# Antibody substitutions against a putative pterin-4-alpha-carbinolamine dehydratase

How does an antibody grip a surface where acids and bases sit right beside hydrophobic side chains? Covering the greasy parts is favorable, but burying a charge without a partner is costly. That was the problem posed by this putative pterin-4-alpha-carbinolamine dehydratase from Actinomycetota. Every structure and outcome here was computed, and none was measured.

The target: MAWHEEGSALVQDYEFGDFAGAIRFVNEVARLAEAKGHHPDILIHGWNKVRLTLSTHTSGTVTDLDRGLAADIDDL

The starting antibody Fv: VH: EVKLLESGGGLVQPGGSLKLSCAASGFTFSNTWMNWVRQAPGKGLEWIGEINSDGDTTNYTPSLKDKFIISRDNAKNTLYLQMIKVRSEDTALYYCVRERIRVMQLASWGQGTLVTVSA VL: QAVVTQESALTTSPGETVTLTCRSSTGAVTKSHDVNWVQEKPDHLFTGLIGGGNSRVPGVPARFSGSLIGDKAALTITGAQTEDEAIYFCALYYSNLYVFGGGTKLTVL

Predicted starting complex, target first:
Amino acid sequence: MAWHEEGSALVQDYEFGDFAGAIRFVNEVARLAEAKGHHPDILIHGWNKVRLTLSTHTSGTVTDLDRGLAADIDDL
Amino acid sequence: EVKLLESGGGLVQPGGSLKLSCAASGFTFSNTWMNWVRQAPGKGLEWIGEINSDGDTTNYTPSLKDKFIISRDNAKNTLYLQMIKVRSEDTALYYCVRERIRVMQLASWGQGTLVTVSA
Amino acid sequence: QAVVTQESALTTSPGETVTLTCRSSTGAVTKSHDVNWVQEKPDHLFTGLIGGGNSRVPGVPARFSGSLIGDKAALTITGAQTEDEAIYFCALYYSNLYVFGGGTKLTVL
């Protein structure tokens, strides 16, 4: 699955074996986000699914910060 | 290029202890879950356990929980396996494995380090 | 602890399609088991092939694919090559625990 644009955001969906797997992924995303100072919306749903939404609220468009964080998340 | 190099194996007497190392390069070690897996002579693979990116969470195969301590030093890009009160059945090749948790892949494996437990 | 079972040995020929299977003692293998396939070649050289059930590790040839068939996980090699002669392990994810199968020795003659 690849990131796709929805309006002014990059969106990616993930599915894990269980809730613990989803949580460990989300925790690693959170560490990356804190290091960059750029934070996604993070939704855990359906007990084992995660949706990430990357946007830059001040610009109203997908930015290099969004794309940079997306690339780092892809390397996890 | 991802590289994982295990070291610290060798001959150890039953009841002894040994600390294995895995030097990592070619990826951001501090963002990566790491695993130890072993293979006894002529046997298949046995997962020992895993450690999260900052080292505060470890999970082990339940029967191995009191035999091993997994730790890491992110400043040195090094993963460790402390072996406690070893027995002859702990004779094996020990592998360091990089896990890609985004896709649940046990993706990159080291060459292994041999531990031989013999009186 | 769950037991993961694989065929002990299979034989195929170059160019043939061969399927290896992986069964769980706990019931049907599903997407939630995030099946991994790992290849062991001589001198204990291990390479990850598939994880997350069907996601190929970067650099793994497209002839390797992962799927679910009935209640089992399957690794299919479409157009086997002589260099595919190896031992193949599956691993199933059970909560916070990977469990490996016993491995399948694939011979390519």

H: and L: mark the antibody's heavy and light chains, numbered sequentially along each, and unprefixed residues belong to the target. The site spanned a helix bearing Arg24, Phe25, Glu28 and Arg31, the stretch from Tyr14 to Asp18, and the C-terminus ending at Leu76. Each variant was built on the baseline, the best design so far, and compared with it.

## H:Trp33→Phe, H:Glu99→Asp and H:Arg102→Phe

Introducing these substitutions sharply lowered predicted binding. In CDR-H1, H:Trp33 had rested against Arg24 and hydrogen-bonded to Glu28. In CDR-H3, H:Glu99 had grazed Arg24, while H:Arg102 had lain against Tyr14, Phe25 and Leu76 and bonded to the Asp74 backbone. Phenylalanine cannot supply such side-chain hydrogen bonds, but no reliable model of the complex emerged, so the cause stayed uncertain.

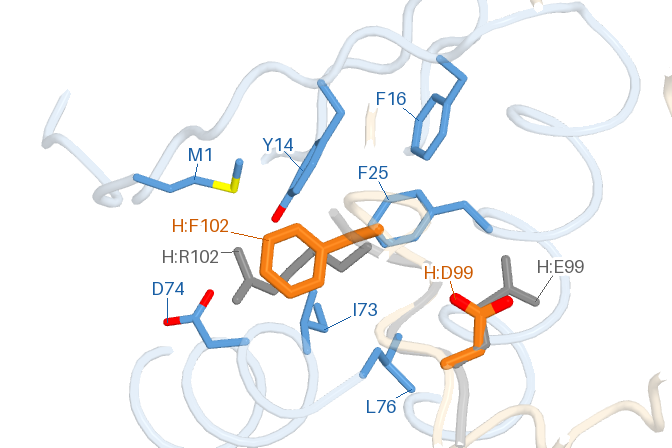
H:Arg102→Phe and H:Glu99→Asp near Tyr14, Phe25, Asp74 and Leu76, with old side chains gray, new ones orange and target residues blue. These views use one predicted model apiece and draw its polar contacts as dashes; the description keeps to bonds found in a majority of the models.

## H:Trp33→Val

With this substitution alone, predicted engagement was enhanced, and it entered the baseline. Valine gave up the Arg24 contact and the Glu28 hydrogen bond, yet still sat against Glu28. That bond was evidently dispensable, and a smaller side chain may have let the helix settle closer.

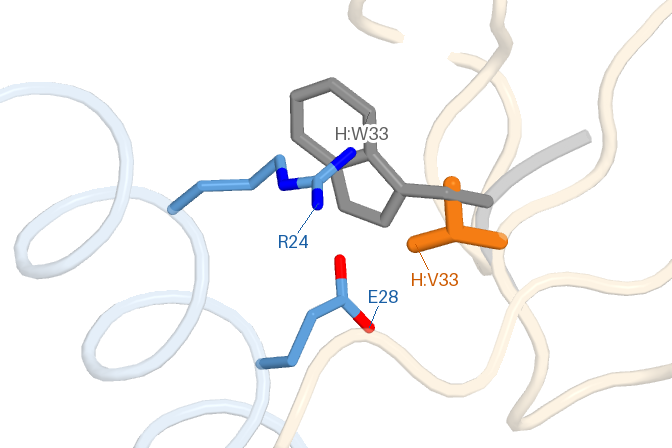
H:Trp33→Val beside Arg24 and Glu28.

## H:Ile101→Val and L:Asn96→Ala

This pair reinforced the modelled interaction, and both were kept. In CDR-H3, valine touched Arg24, Glu28 and Leu76 just as isoleucine had, with less bulk. In CDR-L3, alanine brushed Ala20, where asparagine had made no lasting contact. Nearby, L:Tyr93 met Asp18, and L:Asp34 drew close to that same acid. Either substitution could have supplied the gain.

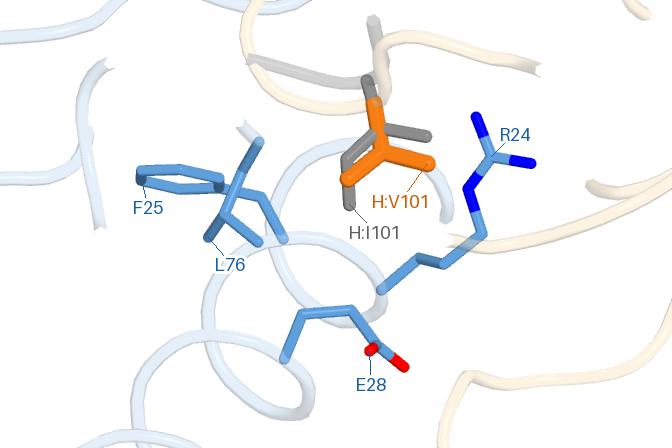
H:Ile101→Val among Arg24, Phe25, Glu28 and Leu76.

## H:Val33→Phe, H:Ser53→Lys and L:Asp34→Glu

In this variant, the predicted interaction was greatly weakened. H:Val33 and the CDR-H2 residue H:Ser53 had both met Glu28, and L:Asp34 in CDR-L1 had bonded to the Gly17 backbone. All three side chains grew, so crowding was plausible, but there was no trustworthy structure to confirm it.

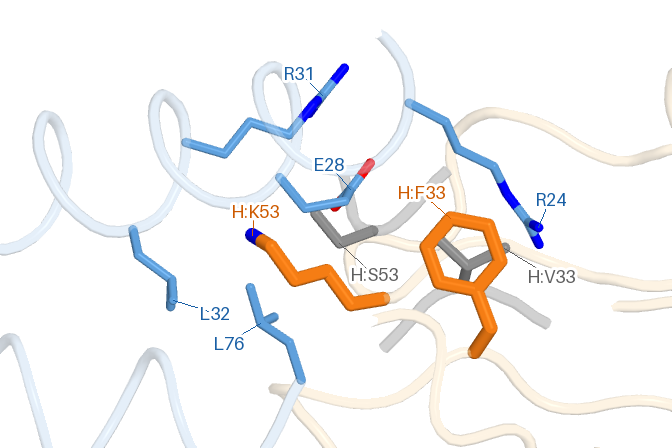
H:Ser53→Lys and H:Val33→Phe near Glu28, Arg31 and Leu32.

## H:Ser53→Asp, H:Val101→Ile and L:Tyr93→Phe

This set fell far below the baseline in the predictions. H:Asp53 gained a salt bridge with Arg31, but replaced a hydrogen bond to Glu28 with a likely repulsion. H:Ile101 kept the same neighbors, L:Phe93 lost Asp18, and H:Arg102 lost its backbone bond to Leu76. A new salt bridge was not enough.

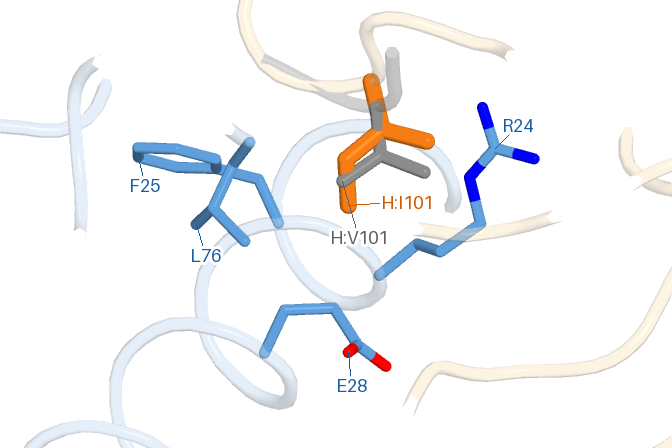
H:Val101→Ile among Arg24, Phe25, Glu28 and Leu76.

## L:Ser32→Leu and L:Asp34→His

These CDR-L1 substitutions strongly destabilized the modelled complex. Serine had skimmed Gly17 and Asp18, whereas leucine leaned on Glu15. Histidine kept the Gly17 bond, reached Phe16 and removed the like charge beside Asp18. Those contacts looked favorable and did not explain the loss.

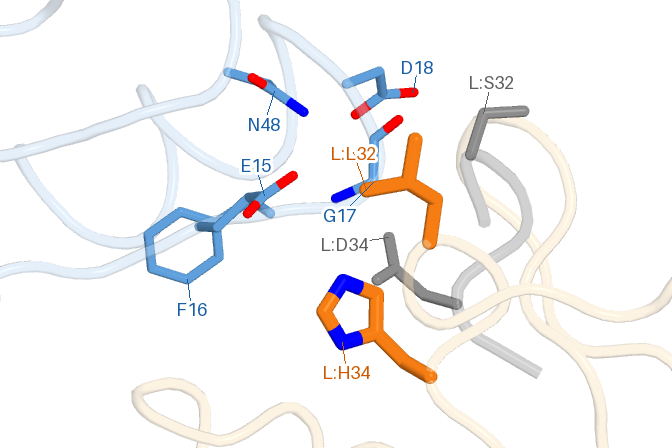
L:Asp34→His and L:Ser32→Leu beside Glu15, Phe16, Gly17 and Asp18.

## L:Tyr93→Leu and L:Tyr98→Phe

Replacing both CDR-L3 tyrosines lowered predicted binding steeply. L:Tyr93 had rested on Asp18 and L:Tyr98 had grazed Arg24, and neither replacement held on to the target. Heavy-chain contacts with Phe16, Leu32 and Leu76 also went, suggesting that these rings or their hydroxyls helped position the whole antibody.

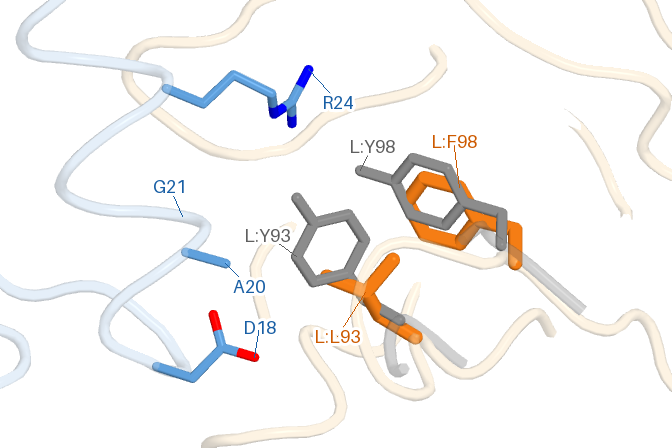
L:Tyr93→Leu and L:Tyr98→Phe near Asp18, Gly21 and Arg24.

## H:Arg98→Leu and H:Arg102→Pro

With these CDR-H3 substitutions, predicted engagement was severely impaired. Leucine dropped a faint contact with Asp75. Proline still touched Tyr14, Phe25 and Leu76, but the hydrogen bonds to the Asp74 and Leu76 backbones vanished. Proline has neither a guanidinium nor a backbone NH to donate, which probably loosened the hold on the C-terminus.

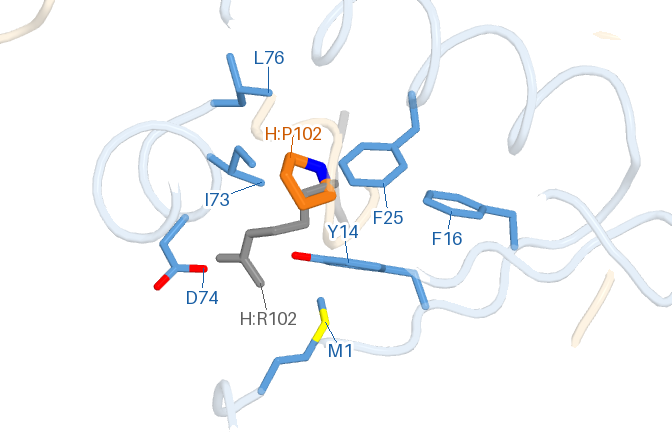
H:Arg102→Pro near Tyr14, Phe25, Asp74 and Leu76.

## H:Asn52→Ser and L:Asn54→Gly

This pair reinforced the predicted interaction and joined the baseline. In CDR-H2, asparagine had pressed against Arg31, while serine only brushed Arg31 and Glu28. The CDR-L2 position had no stable target contact either way. The contacts offered no clear reason for the gain.

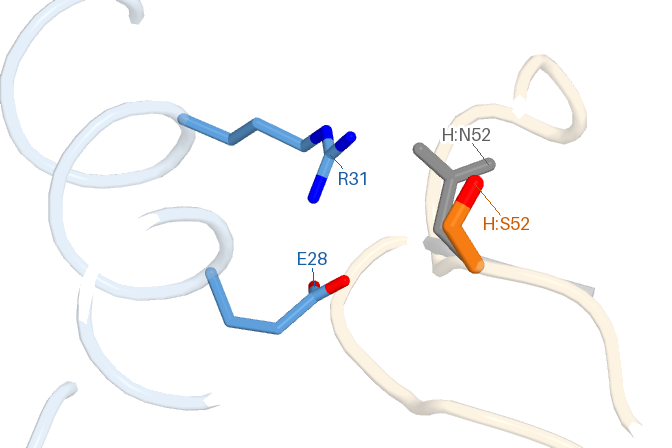
H:Asn52→Ser beside Glu28 and Arg31.

## H:Arg100→His, H:Met104→Leu and L:Ser32→Lys

In this variant, the modelled interaction was strengthened, and all three were carried forward. In CDR-H3, H:Arg100 had only skimmed the C-terminus, whereas histidine bonded to the Asp75 backbone and lay against Leu76. Leucine preserved methionine's contact with Phe16, and the CDR-L1 lysine reached Trp47.

Around them, H:Arg98 formed a salt bridge with Asp75, and H:Val101 gained Phe25 and a backbone bond to Leu76. A better-fastened C-terminus was a plausible explanation, though no substitution was tested separately.

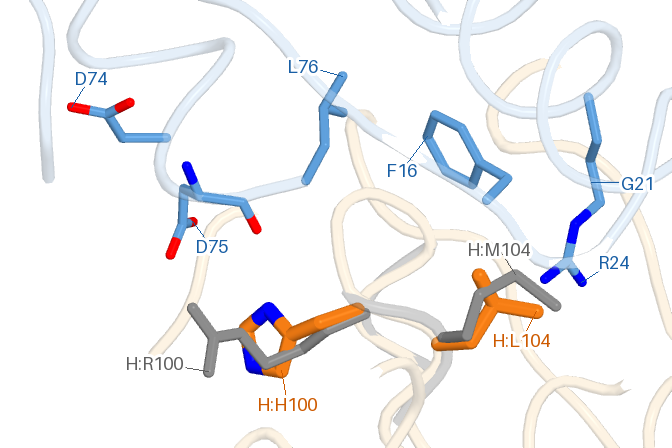
H:Met104→Leu and H:Arg100→His near Phe16, Asp75 and Leu76.

## H:Arg98→Lys and L:Tyr93→Pro

This set badly underperformed the baseline in the predictions. Lysine kept the positive charge but lost the Asp75 salt bridge, perhaps for want of arginine's reach. Proline gave up the tyrosine's contacts with Gly21 and Arg24. New CDR-L1 contacts from Glu15 to Gly17 did not compensate.

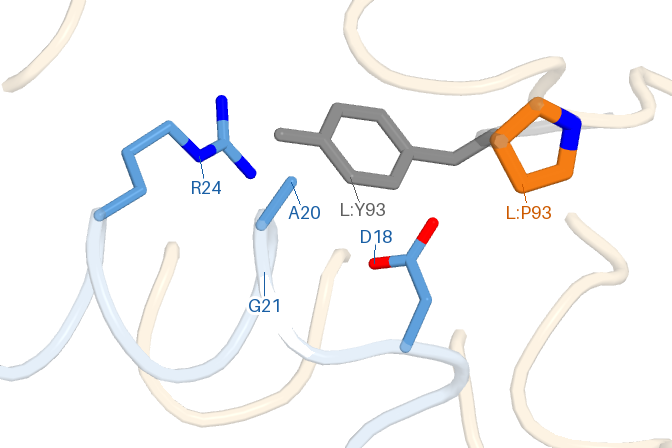
L:Tyr93→Pro near Asp18, Gly21 and Arg24.

## H:Val101→Leu and L:Tyr94→His

These substitutions destabilized the modelled complex. In CDR-L3, histidine turned a glancing contact with Asp18 into a hydrogen bond. But H:Leu101 kept only its backbone bond to Leu76, and H:His100 and H:Arg102 also stopped nestling against that residue. As with isoleucine, the extra bulk may have fitted poorly.

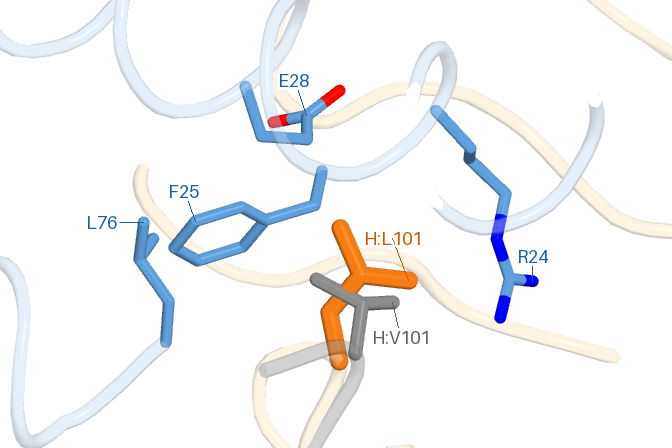
H:Val101→Leu among Arg24, Phe25, Glu28 and Leu76.

## H:Glu50→Ala and L:Tyr94→Arg

Introducing this pair greatly lowered predicted binding. Alanine removed a salt bridge from CDR-H2 to Arg24. L:Arg94, despite its complementary charge, merely grazed Asp18 as tyrosine had. Losing Arg24's acidic partner seemed the likelier cause.

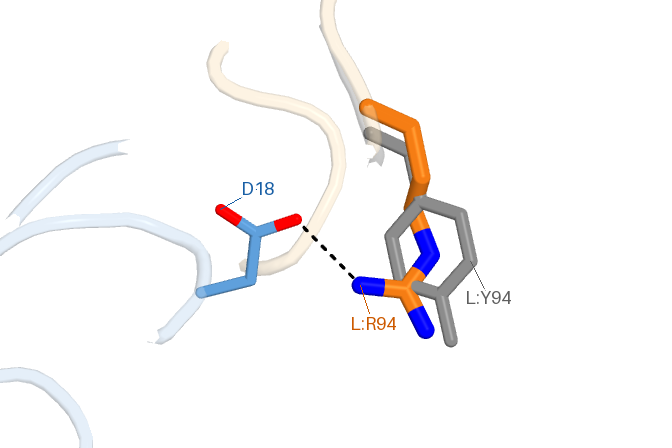
L:Tyr94→Arg beside Asp18.

## L:Tyr98→Arg

This single substitution heavily impaired predicted engagement. Where tyrosine had brushed Arg24, arginine put a second positive charge beside it. L:Tyr93 lost Gly21 and Arg24, and L:Lys32 left Trp47, consistent with repulsion shifting the light chain.

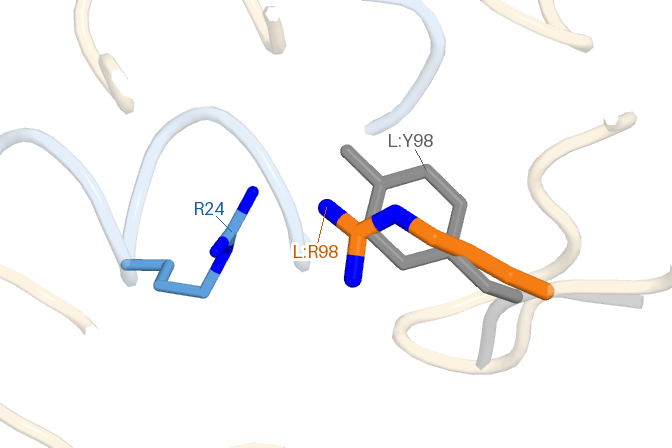
L:Tyr98→Arg beside Arg24.

## H:Glu99→Phe and L:Lys32→Leu

These substitutions deeply undermined the modelled interaction. Phenylalanine still touched Arg24 but could not replace glutamate's salt bridge to it. Leucine settled on Gly17 instead of Trp47, and the bridge from H:Arg98 to Asp75 also broke. Nonpolar contact seemed a poor trade for these charged side chains.

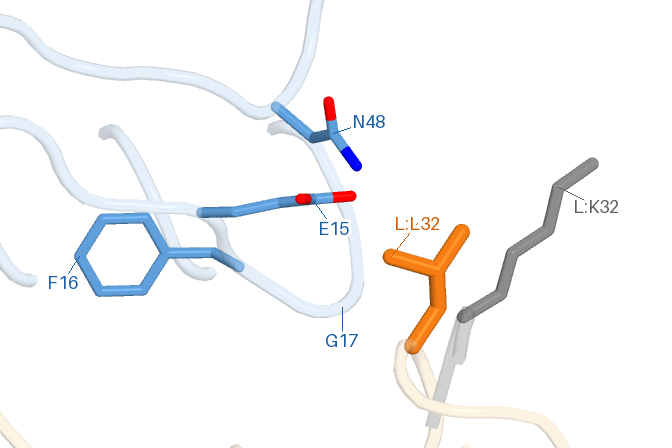
L:Lys32→Leu near Glu15, Phe16 and Gly17, with the old binder laid onto the new pose.

## H:His100→Val and L:Tyr98→Asp

In this variant, the predicted interaction was much weakened. Valine lost the Asp75 backbone bond and scarcely reached Leu76, and neighboring CDR-H3 contacts slipped too. Aspartate might have paired with Arg24, but made no lasting target contact, possibly because it was too short.

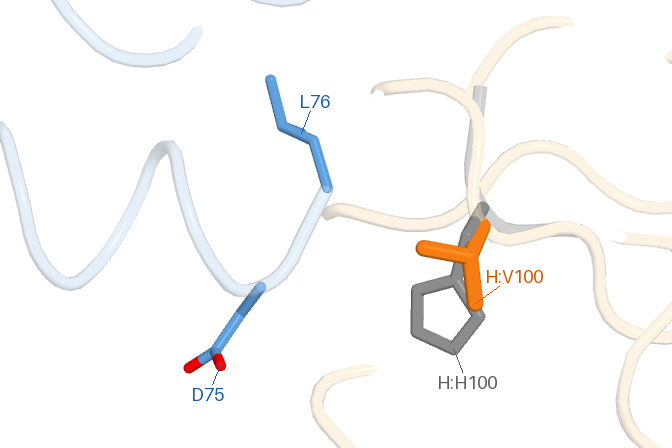
H:His100→Val beside Asp75 and Leu76.

## L:Asp34→Asn

This substitution underperformed the baseline in the predictions. Asparagine kept the Gly17 backbone bond and removed the like charge near Asp18, while L:Tyr93 lost Gly21 and gained a hydrogen bond to Arg24. The contacts did not clearly explain the decline, but relieving an apparent repulsion was no guarantee of improvement.

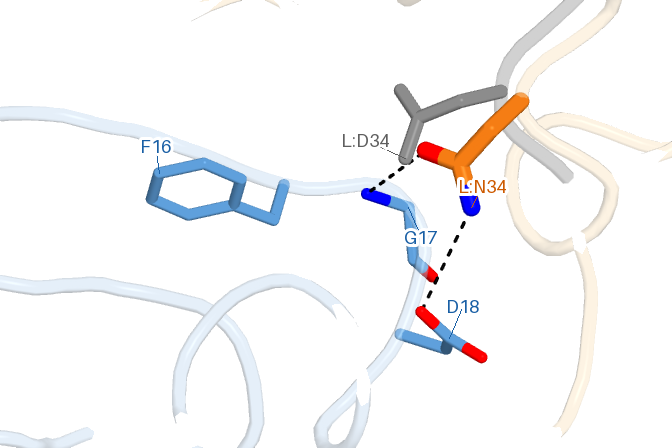
L:Asp34→Asn near Phe16, Gly17 and Asp18.

## The resulting design and what the predictions favor

The best design carried H:Trp33→Val, H:Asn52→Ser, H:Arg100→His, H:Ile101→Val, H:Met104→Leu, L:Ser32→Lys, L:Asn54→Gly and L:Asn96→Ala. Its predicted binding was far better than at the start, and its interface was modelled with confidence.

Its sequence: VH: EVKLLESGGGLVQPGGSLKLSCAASGFTFSNTVMNWVRQAPGKGLEWIGEISSDGDTTNYTPSLKDKFIISRDNAKNTLYLQMIKVRSEDTALYYCVREHVRVLQLASWGQGTLVTVSA VL: QAVVTQESALTTSPGETVTLTCRSSTGAVTKKHDVNWVQEKPDHLFTGLIGGGGSRVPGVPARFSGSLIGDKAALTITGAQTEDEAIYFCALYYSALYVFGGGTKLTVL

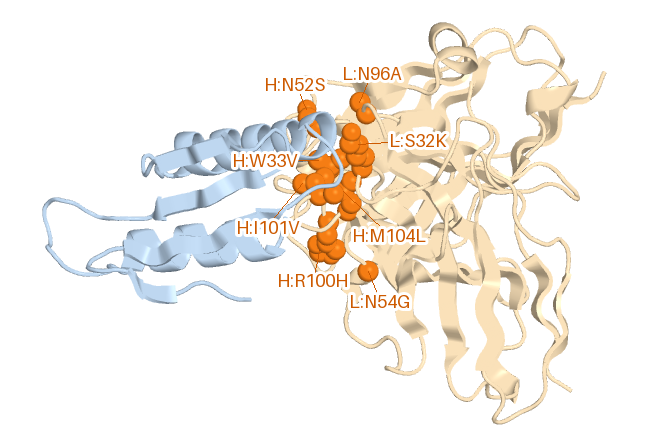
The whole final complex, with the target pale blue, the binder pale orange and side chains that differ from the start as orange spheres.

Along the target's helix, the predictions favored small side chains and paired charges. H:Val33 and H:Ser53 sat against Glu28, with the serine also bonding to Arg31, while the acids H:Glu50 and H:Glu99 bridged to Arg24.

At the C-terminus, they favored a CDR-H3 that combined close fit with hydrogen bonding: H:Arg98 for the Asp75 side chain, H:His100 and H:Arg102 for the backbone, and a compact H:Val101 against Phe25 and Leu76. H:Arg102 also covered Tyr14, and the hydrophobic H:Leu104 met Phe16. On the light chain, they favored a long L:Lys32 at Trp47, L:Asp34 at the Gly17 backbone, and tyrosines at L:93 and L:98.

They argued against bulk at H:33 and H:101, proline at H:102, stripping Arg24 of its acids, and placing a positive charge beside it. Most of these preferences came from combined substitutions, so the firmest were those isolated: valine over tryptophan at H:33, tyrosine over arginine at L:98, and aspartate over asparagine at L:34.